# Fitting a minibinder to a plant serine/threonine kinase

This site asks a binder to cover exposed hydrophobic side chains while also accommodating the charged groups and open backbone around them. Covering the former is generally favorable, but any polar group stripped of water needs a new partner. The target is a non-specific serine/threonine protein kinase from a flowering plant (Magnoliopsida), possibly one domain of a larger protein, and the binder has 76 residues.

Target sequence: MGASGVSFPGASEMPPALPDILPSRGLHSLAPRQPRWEQGPVAAAAAGNRADTCISEIGDASIAGMCFCPVIQTATSDFSKENLLGEGGFGHVYKGQLNGGQLIAAKLRKEASFEGYTEFFTEMQVFRFARHRNIVGLLGYCCEETHNILVYEYICNNSLEWHLFDQSANLLEWNKRHASAIGIAKGMRFLHEECRAGPIIHLDLQPSNVLLTHDFVPMLGDFGFAKWKACKVSSETMILGPSGYLAPEHAEHGIASVKTDVFAFGILLFQLISGRKVLEEHGRWCTHILQWAEPLVETLALNILVDDRVKDTHDSYGLYHLAKAAYLCVRTNPEQRPSMGEVVRLIEVENENIQDLSQLFIPHFTN

Starting binder: RSDEPPLVYRLPIAEYPEDAESFEQNPMDFYYYLLSFLLRDERFKALQARRGPGGRYAVSPRRDGDDLVFVVRPAD

In silico complex, binder last:
């Protein structure tokens, strides 16, 4: 999770304003027996609402509200380095504990960061509309002159990236990889197809932005680049995203849409299947995971595609469907990519129903 | 406006394993070539460090004789 920059009024891509409602109490936790978020008032941070409030417990529905900065300072031991969970160019994330014992993650906007204000405001506005089992819950926010803080439920089991690539991590077993793919796809389907405010395009889907609960439920986060509608930056220039997840039409023409998220999801699926990083060095240059993976799917060499560490435990039916979904998601033509709803239907399959060999052998995806 | 000057690069086209004409036919291969180069370049690394991990960049490639010339600047 990243954070924050300098504030500026009237950001040009602001979503529709919510009613100016005072925050109410809502306590959200992954631990059993903690209060759940309830419906309640929403404070309008962009309007400079002067009503300072605690982390809200919001009645029967969870709506993030303004909270009091000193409460968060106390909860994080004044943003101590011992509580640091992550750092980024836009801000730092700290673990905290409220007086009632509830654990939080507080994303503090990095001072003097120009991009941080835009990211902070965008992320706050997304969470006004986006509540889902597979999306990180925003508990509250603080918008004071010297501090901008987003307060999240604490998700205890590290990022998907940590589980895939960190040397200290236990092996992420196949069933958890498959379940992660499904949960992420459902979160993305919600953003694209089910959210009331219309499609939300994440634009930064990658394993580092997916946290896992103690039960390995995937939780999407980091909405600082999100947008509410397809857009195009008219340009004769390429757009370079150094992490390697940008779709061709975005890189070549600046076109961002829900289909650009579908492409990034396809990259993520290849990583879940193979355990590989997006960019791997080979001699004097890097090879992108698509250059390696696409031929393997086209020739049904799925035994080479799958991570060696899970070869003895993987489900061949599930592997085929994940690989097919990944391949379809990365079609060069965005119109040929499935919707995330279609992806969910393709990959949410029972692995014990393989009784027709034709289900395992699909020779071509074209025509 | 950004205070950072754009980064300008000049590379002999012969250093790419394929000729430059394949870039127009295979835009993502060209994209990955640029990405591979820039991620190891010290000036670009310094730019990334200042902008953070989510930064986006506009890249303006053109051919100049036997060289590939391109300009890298932050993208909005």
């Amino acid at each position: 999770m990243g954070a924050s920059g300098v504030s500026f009024p009237g950001a040009s891509e602001m979503p529709p304003a919510l009613p100016d409602i005072l925050p109410s109490r809502g306590l959200h936790s992954l631990a059993p027996r903690q209060p759940r978020w309830e419906q309640g008032p929403v404070a309008a941070a962009a309007a400079g609402n002067r009503a300072d409030t605690c982390i809200s417990e919001i009645g029967d529905a969870s709506i993030a509200g303004m909270c009091f900065c000193p409460v968060i300072q106390t909860a994080t031991s004044d943003f101590s380095k011992e509580n640091l969970l992550g750092e980024g160019g836009f801000g730092h994330v700290y673990k905290g504990q409220l007086n009632g014992g509830q654990l939080i993650a507080a994303k503090l906007r990095k001072e003097a960061s120009f991009e941080g204000y835009t990211e902070f405001f965008t992320e706050m506005q997304v969470f006004r509309f986006a509540r889902h089992r597979n999306i990180v819950g925003l508990l509250g926010y603080c918008c004071e002159e010297t501090h901008n803080i987003l307060v999240y439920e604490y998700i205890c089991n590290n990022s998907l990236e940590w589980h895939l690539f960190d040397q200290s991590a236990n092996l992420l077993e196949w069933n958890k990889r498959h379940a992660s793919a499904i949960g992420i796809a459902k979160g993305m389907r919600f953003l694209h197809e089910e959210c009331r405010a219309g499609p939300i395009i994440h634009l930064d889907l990658q394993p580092s932005n997916v946290l896992l609960t103690h039960d390995f439920v995937p939780m999407l986060g980091d909405f600082g680049f999100a947008k509410w509608k397809a857009c195009k930056v008219s340009s004769e220039t390429m757009i370079l995203g150094p992490s390697g997840y940008l779709a061709p039409e975005h890189a070549e023409h600046g076109i961002a849409s829900v289909k650009t998220d579908v492409f990034a999801f396809g990259i993520l699926l290849f990583q879940l299947i193979s355990g590989r990083k997006v960019l791997e060095e080979h001699g004097r240059w890097c090879t992108h995971i698509l250059q390696w993976a696409e031929p393997l799917v086209e020739t049904l060499a799925l035994n080479i595609l799958v991570d060696d560490r899970v070869k003895d435990t993987h489900d061949s039916y599930g592997l085929y469907h994940l690989a097919k979904a990944a391949y379809l998601c990365v079609r060069t033509n965005p119109e040929q990519r499935p919707s995330m709803g279609e992806v969910v239907r393709l990959i949410e399959v029972e692995n014990e129903n393989i009784q027709d060999l034709s289900q395992l052998f699909i020779p071509h995806f074209t025509n | 406006r950004s205070d950072e000057p754009p980064l300008v690069y000049r590379l002999p086209i012969a250093e790419y394993p394929e000729d430059a004409e394949s870039f127009e036919q295979n835009p993502m291969d060209f994209y990955y070539y640029l990405l591979s180069f820039l991620l190891r370049d010290e000036r670009f690394k310094a730019l990334q460090a200042r902008r953070g991990p989510g930064g986006r960049y506009a890249v303006s490639p053109r051919r100049d004789g036997d060289d590939l010339v391109f300009v890298v600047r932050p993208a909005d």

All structures and binding changes here are computed, and none has been checked by measurement.

In the starting model, the binder's second helix lies across target Met238, Leu240 and Pro242 and reaches target Trp285. Its second strand pairs with the backbone of target Met238 and Leu240. Each variant is made from the best design so far, called the parent.

## 1. Phenylalanine in place of Leu38, isoleucine in place of Gly54

Binder Leu38, in the second helix, grazes target Leu240, while the loop residue Gly54 just reaches target Phe225. Together, the changes are predicted to reduce affinity relative to the parent. No reliable bound structure emerges. Added bulk may be the trouble, but neither change can be blamed separately.

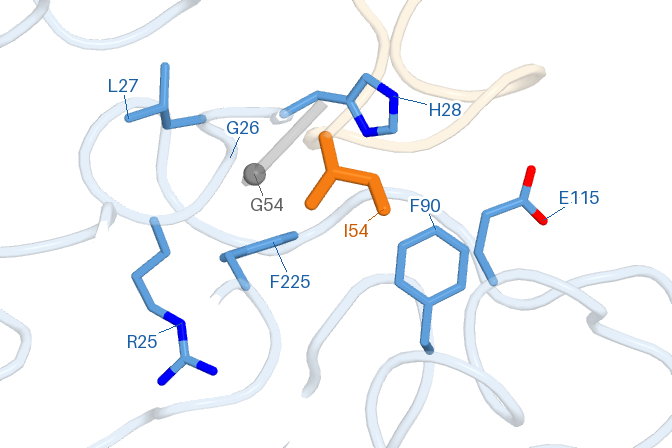
Isoleucine in place of Gly54, with the old residue gray, the new one orange and target residues, including Phe90, Glu115 and Phe225, blue. Only one of the repeated predictions is pictured each time, with dashes for its possible hydrogen bonds; some don't hold up in repeat predictions, and the text doesn't count them.

## 2. Alanine in place of Met28

Binder Met28, early in the second helix, rests against target Pro248. With alanine there, the computed call is unfavorable. The binder's placement becomes uncertain, but a methyl group is presumably too short to cover the proline ring as methionine does.

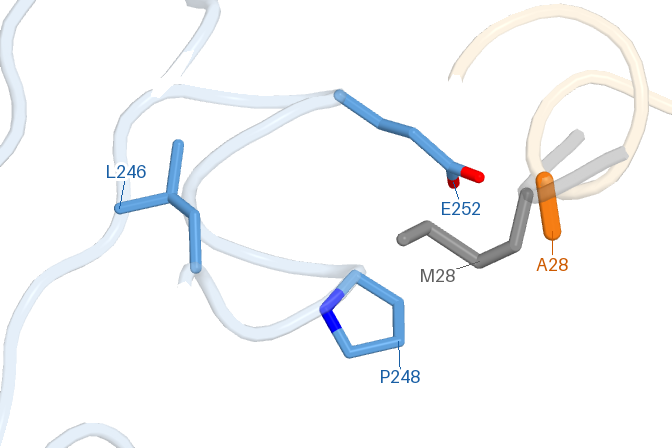
Alanine in place of Met28, shown with target Leu246, Pro248 and Glu252.

## 3. Lysine in place of Tyr31

From the second helix, binder Tyr31 contacts target Met238, Leu240 and Ala251 and hydrogen-bonds to the backbone of target Gly241. The predicted outcome for lysine, against the parent, is a loss. There is no dependable model of its contacts, though a flexible, charged chain is probably a poor substitute for a ring among nonpolar neighbors.

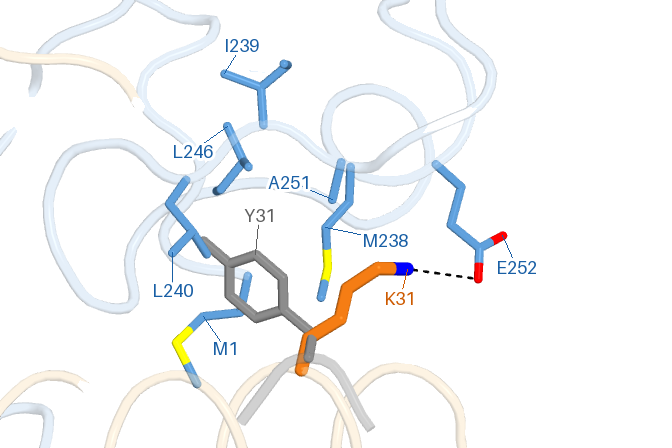
Lysine in place of Tyr31, with target residues including Met238, Leu240 and Ala251.

## 4. Leucine in place of Tyr31

The same tyrosine, with its nonpolar contacts and its bond to target Gly241, now gives way to a branched hydrocarbon. Predicted affinity is compromised. The complex cannot be modelled with confidence, but the result suggests that hydrophobicity alone is insufficient, since leucine lacks both tyrosine's reach and its hydroxyl.

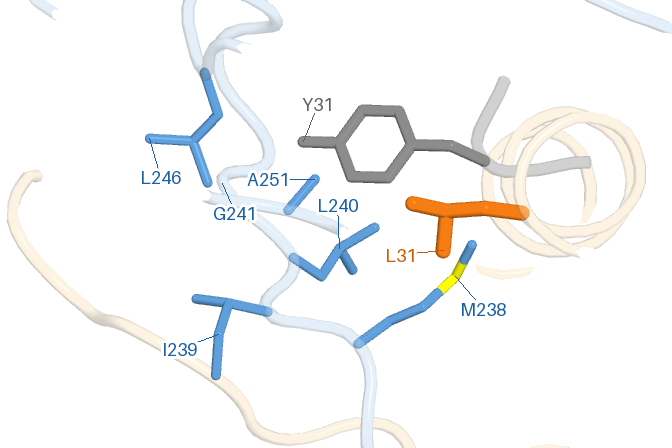
Leucine in place of Tyr31, laid onto the parent's pose beside target Met238, Leu240, Gly241 and Ala251.

## 5. Leucine in place of Phe44, threonine in place of Ser60

Binder Phe44, in the third helix, sits against target Pro242, and Ser60, in the second strand, brushes target Thr237. By the prediction, this variant may well bind less tightly than the parent. Its bound arrangement is unresolved. Aromatic rings stack well on proline, so losing one could matter, though threonine may also contribute.

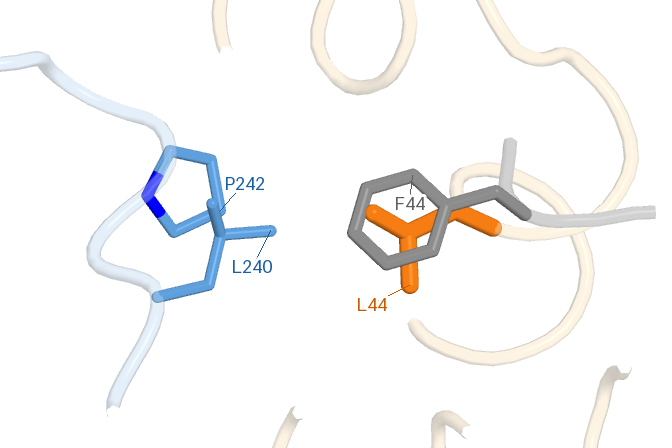
Leucine in place of Phe44, laid onto the parent's pose with target Leu240 and Pro242.

## 6. Glycine in place of Phe44

This change removes the whole side chain that meets target Pro242. The computation gives weaker binding, with no trustworthy pose. Because the change comes alone, it supports a role for Phe44, although glycine could both uncover the proline and loosen the binder's third helix.

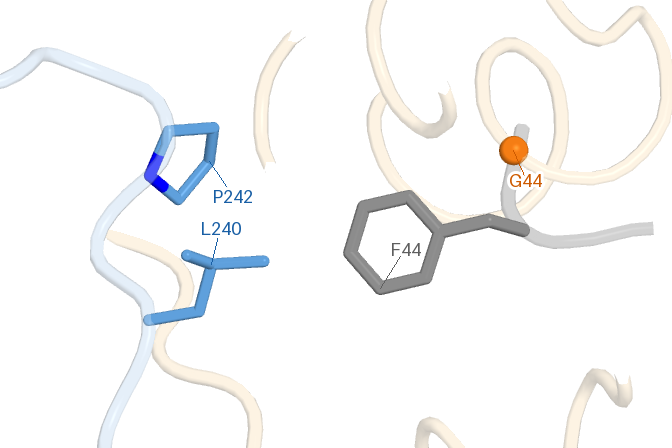
Glycine in place of Phe44, shown with target Leu240 and Pro242.

## 7. Arginine in place of Gly55

Binder Gly55 lies in a loop, in marginal contact with target Leu240 and Pro242. Arginine is predicted to enhance affinity greatly over the parent, which until now has been the starting design.

Arg55 lies against target Phe90 and Glu115 and forms salt bridges with target Glu115 and Glu119. These glutamates sit about one helical turn apart, and a long, positive side chain that reaches both likely explains the gain. This variant becomes the parent.

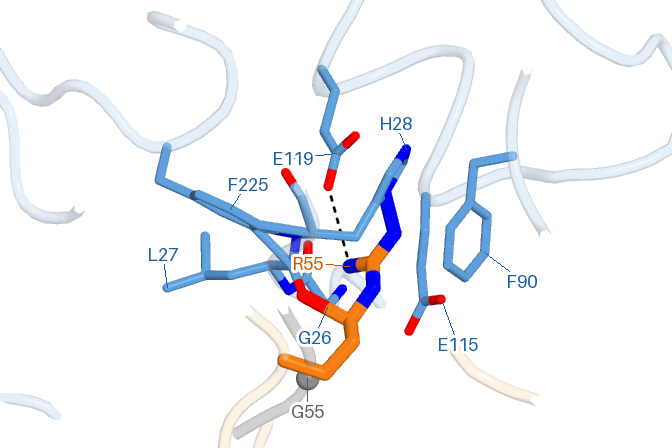
Arginine in place of Gly55, with target residues including Phe90, Glu115, Glu119 and Phe225.

## 8. Glutamate in place of Arg56

Next along the loop, binder Arg56 touches target Ile239 and hydrogen-bonds to the backbone of target Leu203. The modelled verdict on reversing its charge is unfavorable.

Glu56 keeps the Ile239 contact and bonds to target His250 instead of Leu203. Meanwhile, binder Arg51 and Arg55 both lose their salt bridges to target Glu115. A negative charge here may unsettle the neighboring ion pairs by more than its new bond repays.

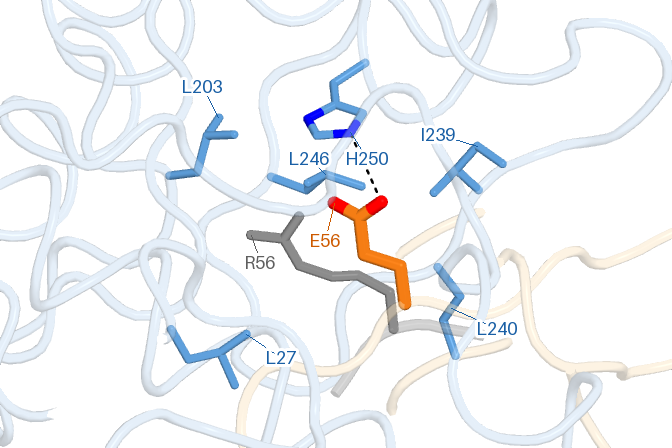
Glutamate in place of Arg56, with target residues including Leu203, Ile239 and His250.

## 9. Tyrosine in place of Leu38

Binder Leu38, which only skims target Leu240, is now changed alone. The predicted result is a large loss, and no credible complex is obtained. Both variants with an aromatic residue here fare worse, so the position may lack room for a ring, perhaps within the binder's own fold.

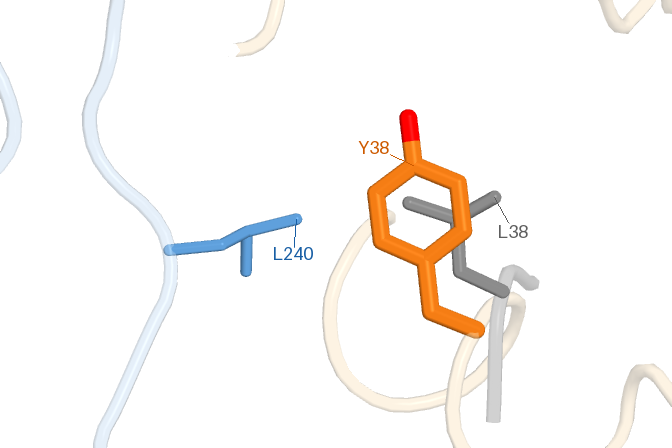
Tyrosine in place of Leu38, shown with target Leu240.

## 10. Lysine in place of Leu35

Binder Leu35, midway along the second helix, nestles among target Leu240, Pro242 and Leu279. With lysine, expected affinity is severely compromised. The new contacts cannot be read reliably, but burying a charge among these nonpolar side chains would probably be costly.

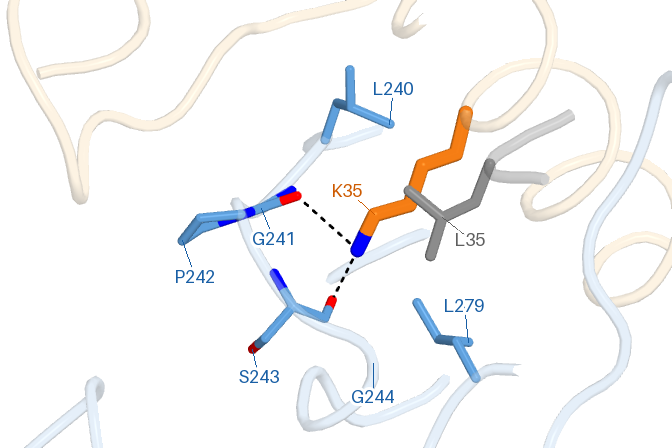
Lysine in place of Leu35, with target residues including Leu240, Pro242 and Leu279.

## 11. Leucine in place of Arg56

The parent still has Arg56, touching target Ile239 and bonded to the backbone of target Leu203. According to the model, the leucine variant may well bind more tightly.

Leu56 gives up the hydrogen bond but stays against Ile239, and binder Arg55 gains contact with target Phe225. Read alongside the glutamate result, this suggests that nonpolar packing suits position 56 better than either charge. Leu56 is carried forward.

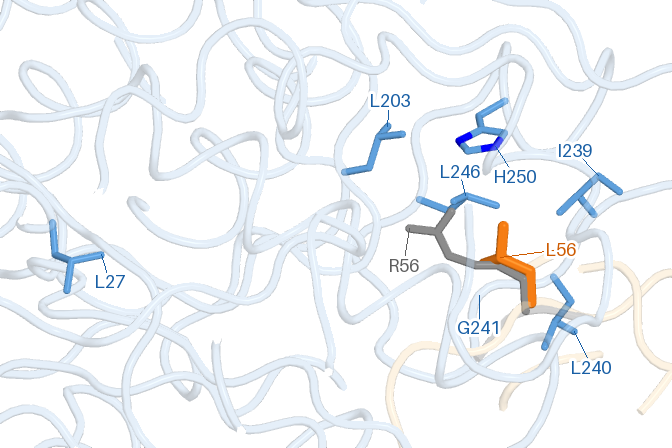
Leucine in place of Arg56, with target residues including Leu203, Ile239 and Leu246.

## 12. Phenylalanine in place of Tyr31

In this parent, binder Tyr31 contacts target Met238, Leu240, Leu246 and Ala251 and bonds to the backbone of target Gly241. Removing just its hydroxyl is computed to weaken binding.

Phe31 retains only the Met238 and Leu240 contacts. Elsewhere, binder Arg40 gains a salt bridge with target Glu281, while binder Gln48 leaves target Pro242. The hydroxyl probably both satisfies the target backbone and holds the ring in place.

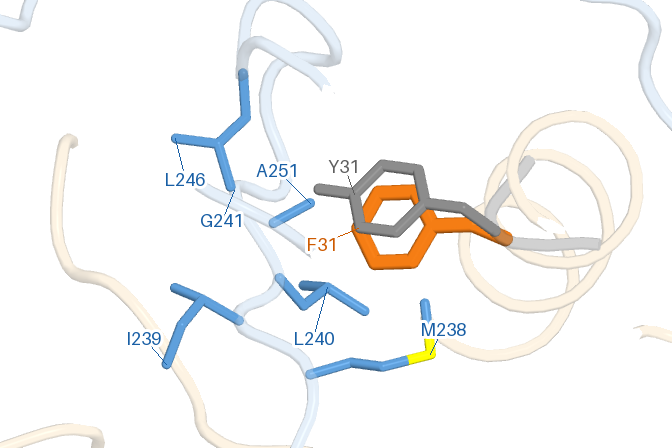
Phenylalanine in place of Tyr31, with target residues including Met238, Leu240 and Gly241.

## 13. Methionine in place of Asp19, arginine in place of Asp76

Binder Asp19, in the first helix, has no persistent target contact, and the terminal Asp76 only brushes target Glu115. The pair of changes is predicted to enhance affinity, and both enter the parent.

Met19 settles against target Trp285, while Arg76 finds no lasting partner. Binder Tyr16 gains contact with target Arg284 and Trp285, as does binder Met28 with target Glu252, but binder Asp29 and Tyr32 release target Gln291. Better coverage of the tryptophan is one plausible cause, and less negative charge facing the target's glutamates is another. Neither change is tested alone.

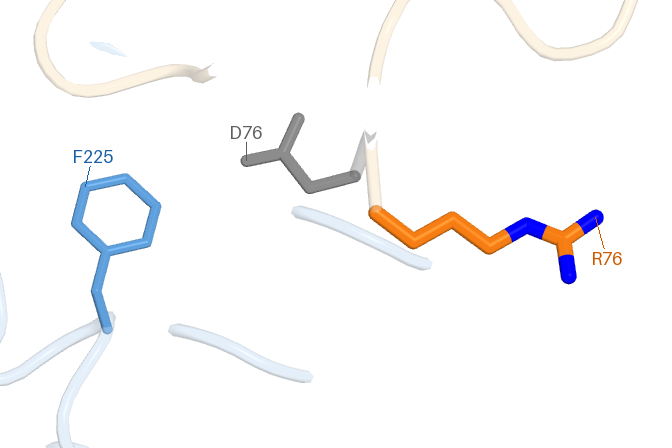
Arginine in place of Asp76, shown with target Phe225.

## 14. Proline in place of Leu39

Binder Leu39, late in the second helix, lightly touches target Pro242 and Leu279. The computed call is about neutral, so the parent stays.

Pro39 makes no consistent target contact. Binder Glu18 gains packing and a hydrogen bond with target Trp285, while binder Leu34 and Tyr57 lose their packing against target Leu240. These shifts may offset each other, though they do not explain why a helix-breaking residue is tolerated.

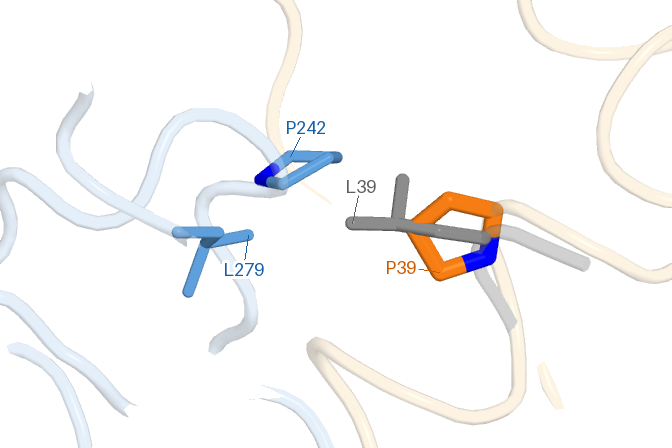
Proline in place of Leu39, shown with target Pro242 and Leu279.

## 15. Glutamate in place of Tyr31

Here an acid replaces the binder ring that meets target Met238, Leu240 and Ala251 and bonds to target Gly241. The predicted outcome is a loss.

Glu31 touches only Met238. Other contacts shift both ways: binder Tyr32 regains target Gln291, for example, while binder Tyr16 loses target Trp285. As with the other replacements here, the likely problem is that the side chain cannot supply both a ring and a hydrogen-bond donor.

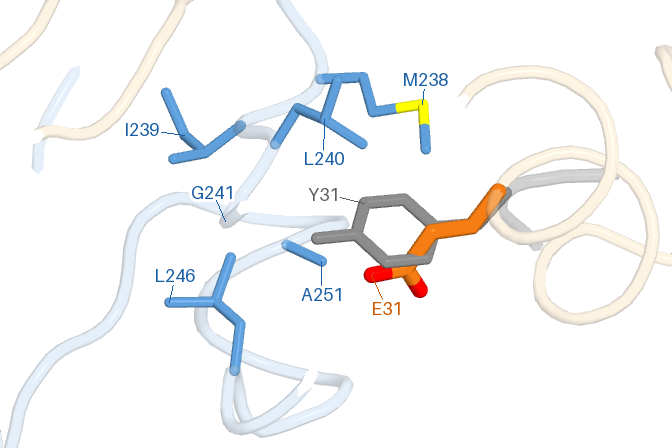
Glutamate in place of Tyr31, with target residues including Met238, Leu240, Gly241 and Ala251.

## 16. Leucine in place of Glu18

Binder Glu18, in the first helix, makes glancing contact with target Arg284 and Trp285. With leucine, modelled affinity falls sharply, and the parent is kept. Leu18 has no stable target contact. Lost attraction to Arg284 could contribute, but the contacts do not explain so large an effect.

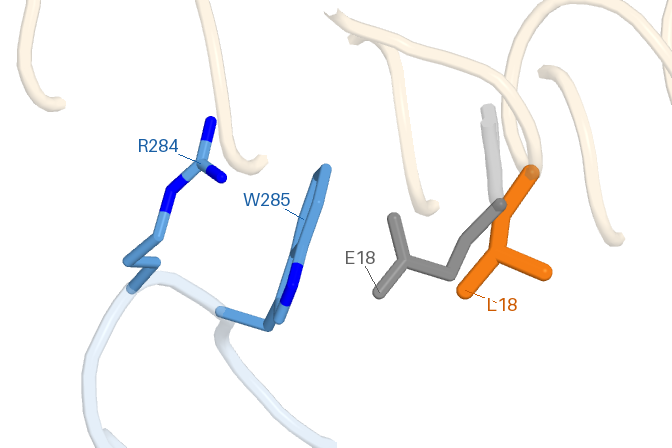
Leucine in place of Glu18, shown with target Arg284 and Trp285.

## The resulting design and what the target favors

The best design is variant 13, which carries Met19, Arg55, Leu56 and Arg76. It is predicted to bind far better than the start, and its interface is modelled with confidence.

Final binder: RSDEPPLVYRLPIAEYPEMAESFEQNPMDFYYYLLSFLLRDERFKALQARRGPGRLYAVSPRRDGDDLVFVVRPAR

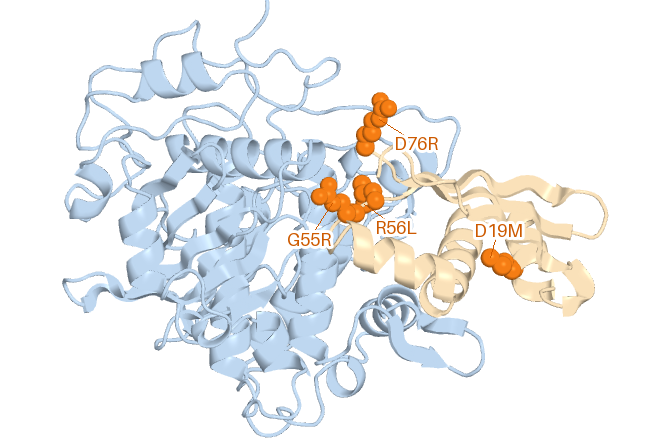
The whole final complex, with the target pale blue, the binder pale orange and the side chains that differ from the start as orange spheres.

The predictions favor a largely nonpolar center over target Met238, Leu240 and Pro242. On the binder, that means tyrosine at 31, with its hydroxyl bonded to target Gly241, leucine at 35 and phenylalanine at 44. Binder Met28 covers target Pro248 nearby, and binder Tyr57 and Val59 supply backbone pairing, though no variant tests those two.

At the edges, they favor binder Arg55 reaching target Glu115 and Glu119, which gives the largest predicted gain, and a nonpolar Leu56 against target Ile239. Binder Met19, on target Trp285, and Arg76 are supported only as a pair.

The predictions argue against replacing binder Tyr31, trimming Met28 or Phe44, or placing lysine at 35, an acid at 56 or an aromatic ring at 38. They also favor keeping binder Glu18 and Leu38, where changes are computed to cost heavily even though both residues hardly meet the target.